# Fitting a nanobody to an Ig-like protein from Oryzias

This site poses a problem of mixed chemistry. Hydrophobic side chains on its strands invite burial, but they lie among acidic and backbone groups that need polar partners once water is displaced. The target is an Ig-like domain-containing protein from Oryzias, possibly just one domain of it, and the binder is a 113-residue nanobody.

Target: NPFLLIVAHVGQEITLPCRYDSSTNGEIPVCWGRGEIPLFGCRDELLATDGTSVKEESRASSRYQLLGRLDKGDVSLTIRDVREEDAGMYGCRVKIPGMFNDEKYYVDLSVVKAEEEPSTSENNKAAVYRQNQESSSMYGII

Starting nanobody: DVQLVESGGGLVQPGGSLRLSCAASESIVSKNAMAWYRQGPGEQRELVAVITSSGFTNYADSVKGRFTISRDNAKNMVYLLMSNLRPEDTAVYYCNRVEGGPWGQGTQVTVSS

Predicted complex (target, then binder):
């Protein structure tokens, strides 16, 4: 099971990646939620798209934004003014037409306070850690 | 503000086993990726194992197949089960959030015949 771990600092703006291939099925509705993606929809939905634009009634907070090219399949979630309670698992569901076709992507977000020693460079950067398809090595951590 | 207390270290013979525990003072740690690190004499602290809030794990090559990291989010605990221990595993072991700090006191593991 591949995973993606992002480590951010309180107050940062952070982007949780989610991209799909729009050339095959065109612009596809997606949703973002907290926790494991359920059988249908998203758990604790943060926002959703109809494929071409964000459904404003679905936006749980102004802190959640989609700033990528939706028409190119970039539905990455930007979280502004990150807080400690934002830590946890996020799920991105790409609602591929048909039965049981949906693509599901998970990102784990860890949040630490800015005064801790995470890096020698700017506070604006978040650490990104990726593991390959199997849990045989640490990518970006070692 | 978060305090992490490591325990479970000790003296063990090669081939033996130990289970390390890490108690966190606050429940927000349960939403974060956690890691075990170790530091041998005169060495830099090195990452040993990582577990995400969702439960995915990864390990340094030197410990794969011998160490198992786990967590109990309801109890704010992180564990490291160490098996088939070798003298090279002798170190002070620390837990922390990935890229977090400050560090606790750690727990000494000594593997010696």
């Amino acid at each position: 099971n591949p995973f993606l771990l992002i480590v951010a600092h309180v107050g940062q703006e952070i982007t949780l990646p989610c991209r799909y291939d729009s050339s095959t099925n065109g612009e596809i509705p997606v949703c973002w939620g907290r926790g494991e993606i359920p059988l249908f929809g998203c758990r604790d939905e943060l926002l959703a798209t109809d494929g071409t634009s964000v459904k404003e009634e679905s936006r749980a907070s102004s802190r959640y934004q989609l700033l990528g090219r939706l028409d190119k399949g970039d539905v990455s979630l930007t979280i502004r003014d990150v807080r400690e309670e934002d830590a946890g698992m996020y799920g991105c569901r790409v609602k591929i037409p048909g039965m049981f076709n949906d693509e599901k992507y998970y990102v784990d977000l860890s949040v630490v306070k800015a005064e801790e020693e995470p890096s020698t460079s700017e506070n604006n950067k978040a650490a990104v850690y990726r593991q390959n398809q199997e849990s045989s090595s640490m990518y970006g951590i070692i | 503000d978060v305090q992490l207390v490591e325990s479970g270290g000790g003296l063990v013979q090669p081939g033996g086993s130990l289970r390390l525990s890490c108690a966190a003072s606050e429940s927000i740690v349960s939403k974060n990726a956690m890691a075990w690190y170790r530091q041998g004499p005169g060495e830099q602290r090195e990452l040993v194992a990582v577990i995400t809030s969702s439960g995915f794990t990864n390990y340094a090559d030197s410990v794969k197949g011998r160490f198992t990291i786990s967590r109990d989010n309801a109890k704010n605990m992180v564990y490291l089960l160490m098996s088939n221990l070798r003298p090279e595993d002798t170190a002070v072991y620390y837990c922390n959030r990935v890229e977090g700090g400050p560090w606790g006191q750690g727990t000494q593991v000594t593997v010696s015949s």

All structures here are computed, and every change in binding reflects how a variant's predicted interface scores, with nothing measured. Numbering is sequential along each chain, without an antibody scheme.

At the start, the binder's CDR1 lies against target A87, G88, S110 and V111. CDR2 meets target F3, M89 and D108, while CDR3 reaches target V7, E84, V112 and Y129. Each step mutates the running best and is compared with it.

## The CDR2 flank and CDR3

Q: Step 1 makes N58W in CDR2. What is the effect?

A: The mutation is predicted to boost binding and enters the running best. Asparagine touched target M138 and hydrogen-bonded to the backbone of S137. Tryptophan spreads across target F3, Q131, S136 and M138, bonding to the S136 backbone instead. Binder T52 and D61 also gain hydrogen bonds, to target D108 and S136 respectively. The indole probably suits this patch by covering more surface while still offering a donor.

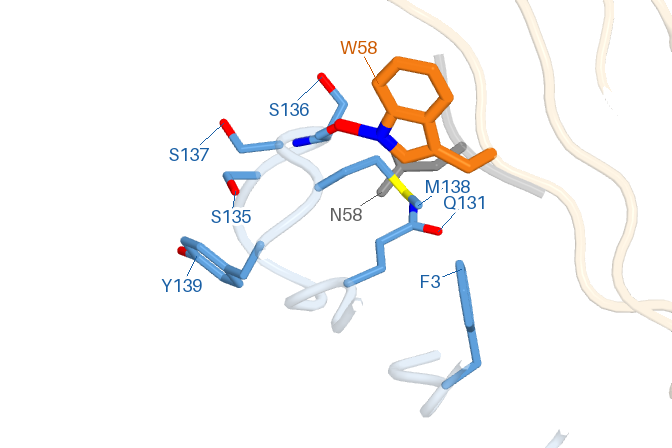
N58W near target F3, Q131, S136 and M138, with the old side chain gray, the new one orange and target residues blue. In every panel, a dashed line is a polar contact in that particular model; the discussion ignores those that don't recur across predictions.

Q: Step 2 tries G100S in CDR3. How does it fare?

A: It is predicted to destabilize the complex severely. Glycine only grazed target V112, yet with serine the model finds no reliable binding arrangement. The loop may need a backbone conformation or close clearance that glycine allows.

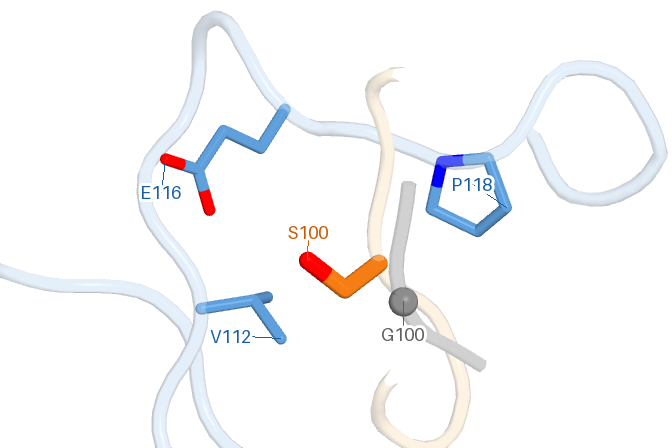
G100S with target V112, E116 and P118.

Q: What does G101Y, next door, do in step 3?

A: It is predicted to stabilize the complex and joins N58W in the running best. Glycine had no consistent partner, whereas tyrosine rests against target E115. That added surface apparently outweighs the loss of binder T52's packing on target D108, W58's on target Q131, and D61's hydrogen bond to target S136.

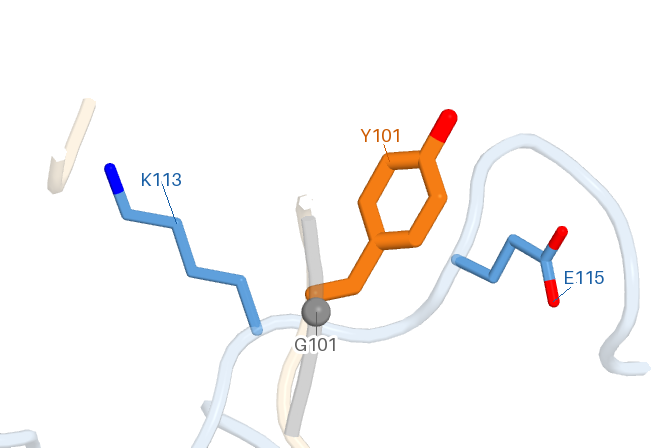
G101Y with target K113 and E115.

Q: Step 4 makes R97K in CDR3. What follows?

A: This variant is far inferior by the score. Arginine formed a salt bridge with target E84, hydrogen-bonded to the V111 backbone and lay against V112. The lysine variant docks differently, pairing with target D44 near the like-charged R43. Because the whole pose changes, the result says little about lysine's fit in the original site.

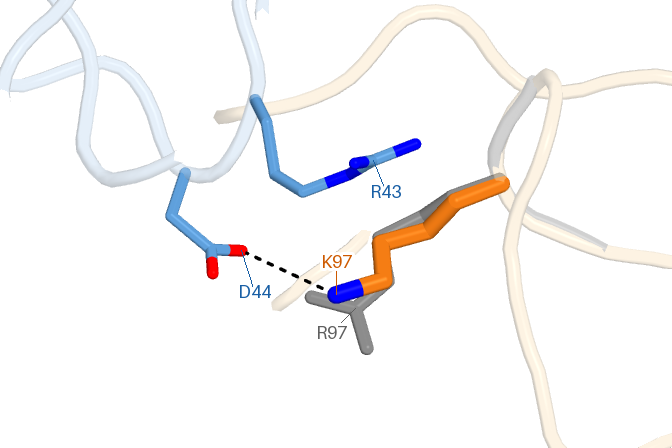
R97K, with the designs superimposed, beside target R43 and D44.

## The CDR2 turn and CDR3 side chains

Q: Step 5 introduces S54Y in CDR2. What happens?

A: Predicted binding is greatly diminished. Serine bonded to target D108 through both backbone and side chain. Tyrosine keeps only the backbone bond and leans on target M89. New contacts from binder T52 and S53 to target D108 do not compensate, suggesting that the turn needs serine's compact shape as well as its hydroxyl.

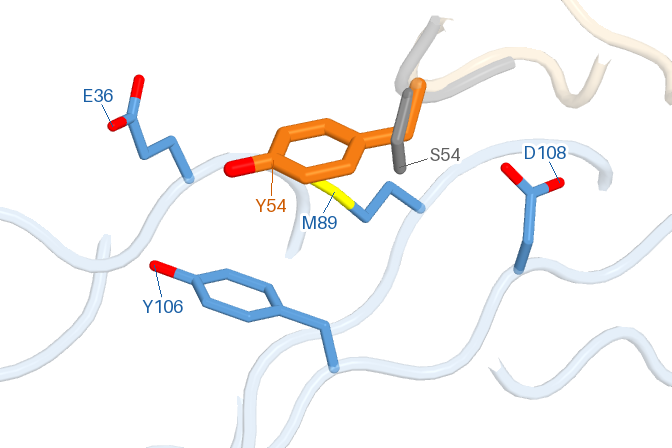
S54Y with target E36, M89, Y106 and D108.

Q: How does Y101L in CDR3 compare in step 6?

A: It is predicted to be highly damaging. Tyrosine's packing on target E115 gives way to a glancing contact with E116, although binder T52 regains its packing on target D108. A long, flat ring with a polar tip plausibly suits this acidic stretch better than a branched hydrocarbon.

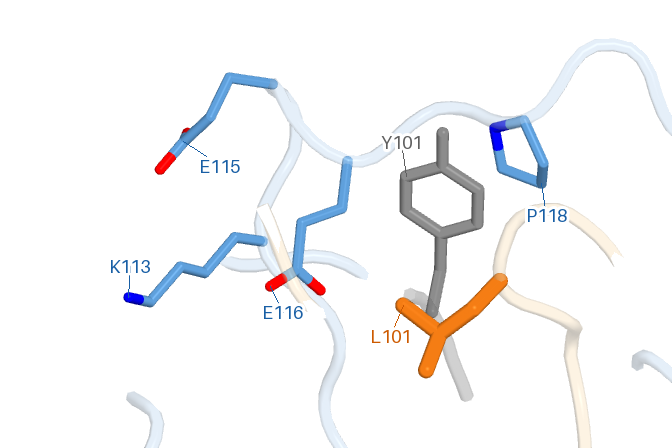
Y101L with target K113, E115, E116 and P118.

Q: Step 7 tests S53Y in CDR2. With what result?

A: The mutation is predicted to destabilize the complex. Tyrosine trades serine's hydrogen bond to target D108 for packing on G88 and M89. Binder K31 and R97 lose their bonds to the backbones of target G88 and V111, and W58 leaves target F3. The ring seems to gain local contact by unseating other parts of the interface.

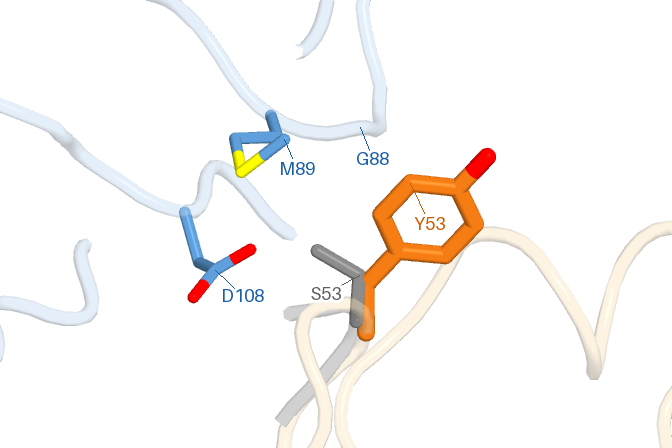
S53Y with target G88, M89 and D108.

Q: What comes of E99M in CDR3 in step 8?

A: It is predicted to diminish binding sharply. Glutamate lay against target V7 and Y129 and hydrogen-bonded to the latter, but methionine retains only V7. Binder W58 regains target Q131 while losing its bond to the S136 backbone. The likely cost is the carboxylate, a far better partner for a tyrosine hydroxyl than a thioether is.

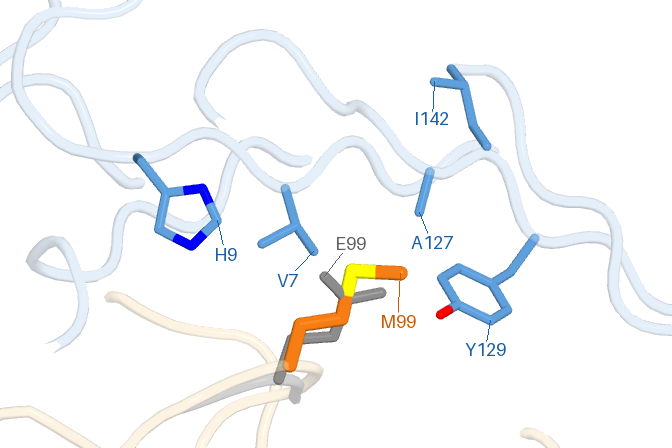
E99M with target V7, H9, A127 and Y129.

## CDR3 and the end of CDR1

Q: Step 9 returns to CDR3 with R97M. How does it score?

A: It is inferior to the running best. Arginine's contacts with target E84, V111 and V112 disappear, and in a different pose methionine merely brushes target R43 and D44. It has much of arginine's length but no charge, so it presumably cannot anchor the loop at that glutamate.

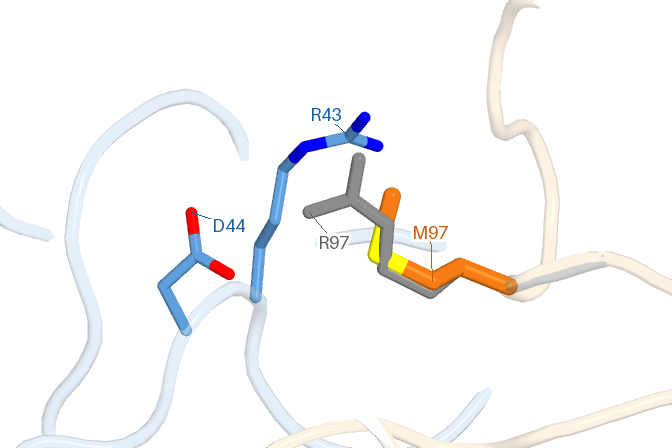
R97M, with the designs superimposed, beside target R43 and D44.

Q: And R97F, in step 10?

A: The predicted damage is large. The binder shifts, and phenylalanine meets target R43 in place of E84, V111 and V112. Binder T52 loses its bond to target D108, while W58 and V98 part from target F3 and Y129 respectively. A neutral ring can supply neither the salt bridge nor the hydrogen bond, which may explain the drift.

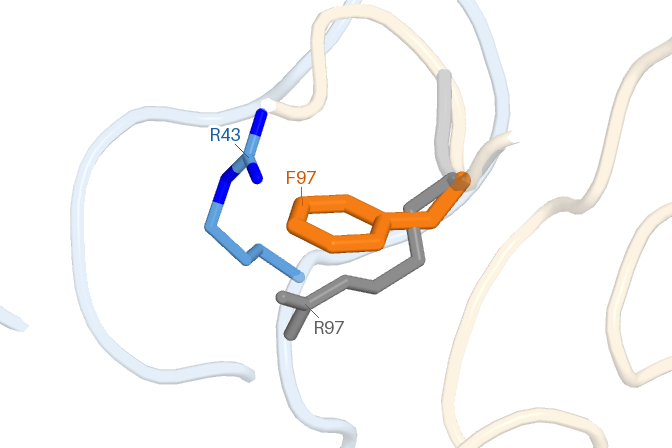
R97F, with the designs superimposed, beside target R43.

Q: Step 11 makes A33L in CDR1. What is the outcome?

A: It is predicted to destabilize the complex profoundly. Alanine sat against target L5, with its backbone bonded to target S110, and the leucine variant has no dependable pose. That bond draws the chains close, probably leaving room for little more than a methyl group.

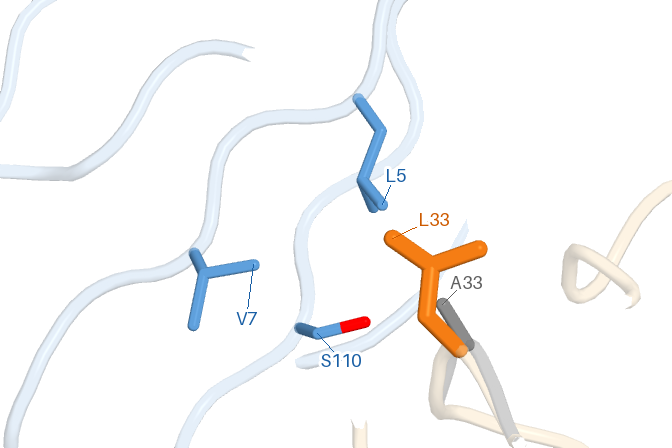
A33L, with the designs superimposed, beside target L5, V7 and S110.

Q: What does E99I in CDR3 bring in step 12?

A: It is far inferior by the score. Where glutamate engaged target V7 and Y129, isoleucine leaves the docking uncertain. Together with methionine, this suggests that hydrophobic contact cannot replace the hydrogen bond to target Y129.

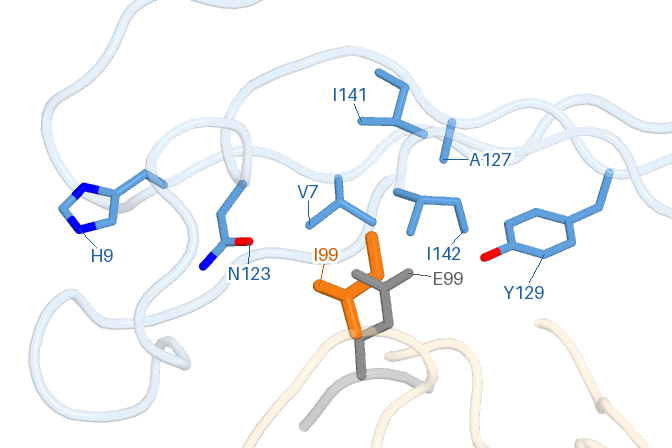
E99I with target V7, H9, A127 and Y129.

Q: Step 13 tries G100M in CDR3. How does it do?

A: Predicted binding falls steeply. As with serine, the model cannot place the binder with confidence. Glycine's faint contact with target V112 explains little, but the similar results for two unlike side chains point to a need for its small size or backbone freedom.

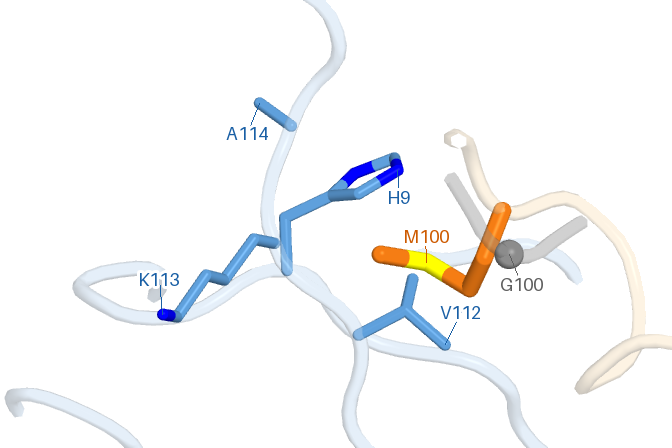
G100M, with the designs superimposed, beside target H9, V112, K113 and A114.

## The three loops along the target's strands

Q: Step 14 makes T52V in CDR2. What changes?

A: The mutation is predicted to be advantageous, and the running best becomes T52V/N58W/G101Y. Threonine touched target F3 and hydrogen-bonded to D108. Valine gives up that bond and packs against target F3, L5 and D108, while binder S53 and S54 settle onto target G88 and M89 respectively. Swapping hydroxyl for methyl probably suits the hydrophobic neighbors, and the two serines still satisfy the aspartate.

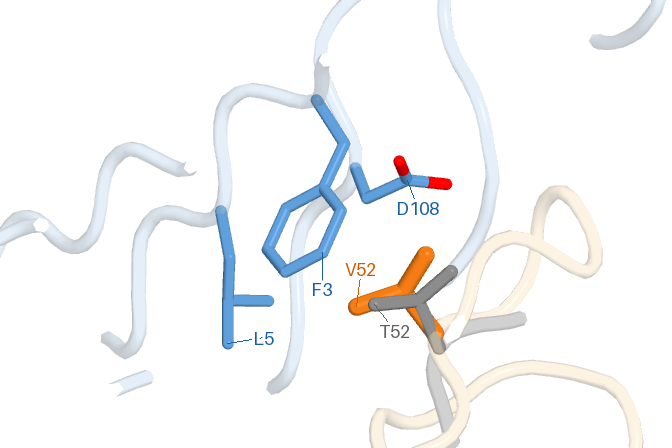
T52V with target F3, L5 and D108.

Q: Step 15 applies R97K to this running best. What is the result?

A: It is predicted to be tolerated, with essentially no change, and arginine stays. Lysine reproduces the salt bridge to target E84, the bond to the V111 backbone and the packing on V112. Binder D1 also pairs with target K113. The background differs from step 4 only by T52V, so valine may steady the pose, or the earlier prediction may have been fragile.

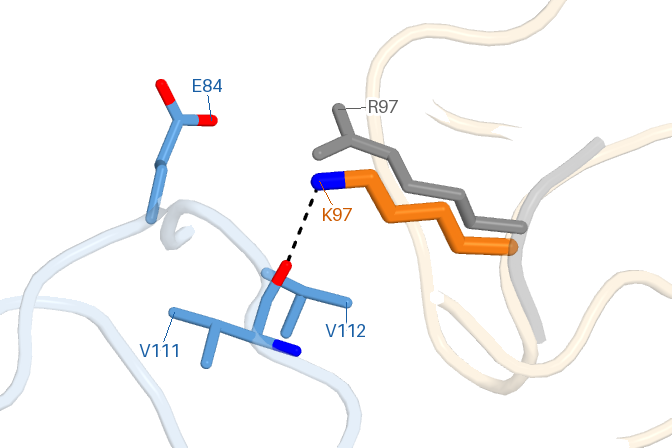
R97K with target E84, V111 and V112.

Q: What does V50I in CDR2 do in step 16?

A: Predicted binding is about the same, so valine remains. It had no regular target contact, and isoleucine only just reaches target M138. Binder D61 regains its bond to target S136, without a clear benefit. The extra carbon probably buries too little surface to matter.

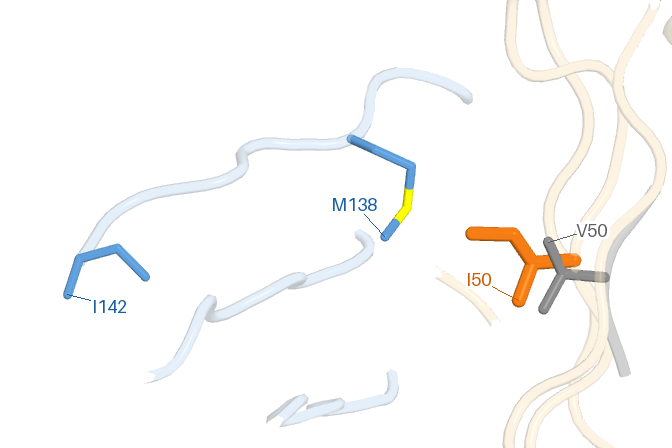
V50I with target M138 and I142.

Q: Step 17 introduces N32I in CDR1. How does it fare?

A: It is predicted to be very damaging. Asparagine lay against target S110 and bonded to the V111 backbone, whereas isoleucine only skims target A87. Binder K31, S53 and S54 lose their packing on target A87, G88 and M89, though S53 adds a backbone bond to target D108. The amide appears to hold the loop against the strand, which a hydrocarbon cannot do in the same way.

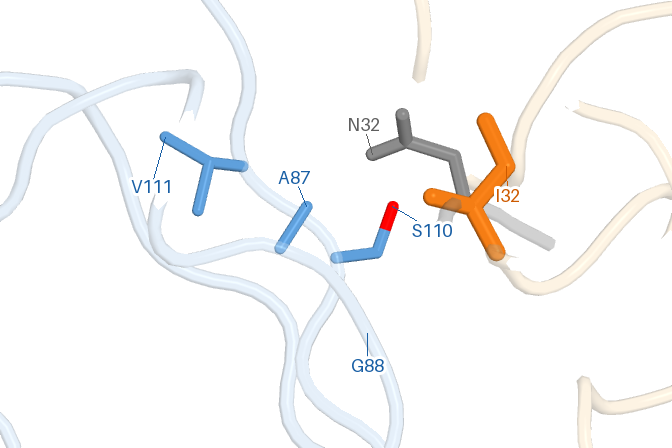
N32I with target A87, G88, S110 and V111.

Q: Step 18 makes S54T in CDR2. What follows?

A: The variant is far inferior by the score. Threonine keeps both bonds to target D108 and the packing on M89, and binder S53 even adds a backbone bond to that aspartate. The contacts do not explain the drop. The extra methyl may strain the turn, consistent with the result for tyrosine.

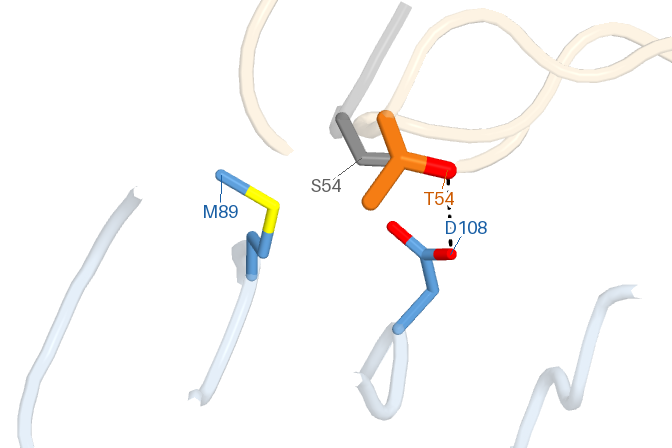
S54T with target M89 and D108.

## The assembled interface

The best design overall is T52V/N58W/G101Y, which is far superior to the start by the score and has a confidently predicted interface.

Final nanobody: DVQLVESGGGLVQPGGSLRLSCAASESIVSKNAMAWYRQGPGEQRELVAVIVSSGFTWYADSVKGRFTISRDNAKNMVYLLMSNLRPEDTAVYYCNRVEGYPWGQGTQVTVSS

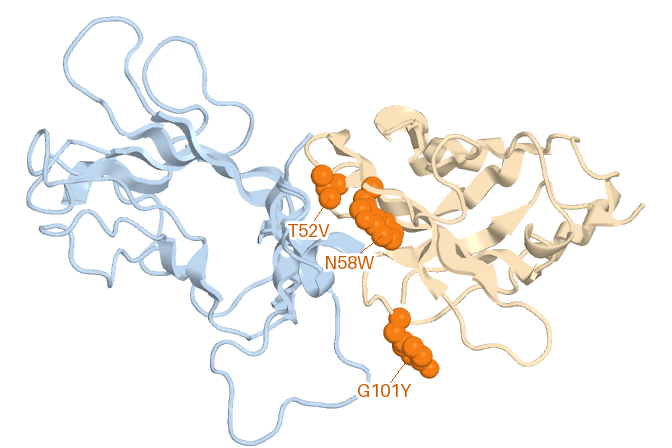
The final complex, with the target pale blue, the binder pale orange and the side chains at T52V/N58W/G101Y as orange spheres.

## What this target wants

The predictions favor a preserved polar core with added packing around it. In that core, binder S53 and S54 bond to target D108, N32 to the backbone of target V111, and E99 to target Y129. Binder position 97 needs a positive charge for target E84. Arginine is the safer choice, since lysine matches it in only one of two backgrounds.

The predicted gains come from valine at binder position 52 against target F3 and L5, tryptophan at 58 over target F3 and Q131, and tyrosine at 101 beside target E115. Binder K31, F56 and V98 also contribute contacts but are untested, while position 50 accepts either valine or isoleucine.

The predictions argue against enlarging binder A33, S53, S54 or G100, against hydrophobic replacements for N32, R97 or E99, and against leucine at 101. At positions 54 and 100, even a very small addition carries a large predicted cost.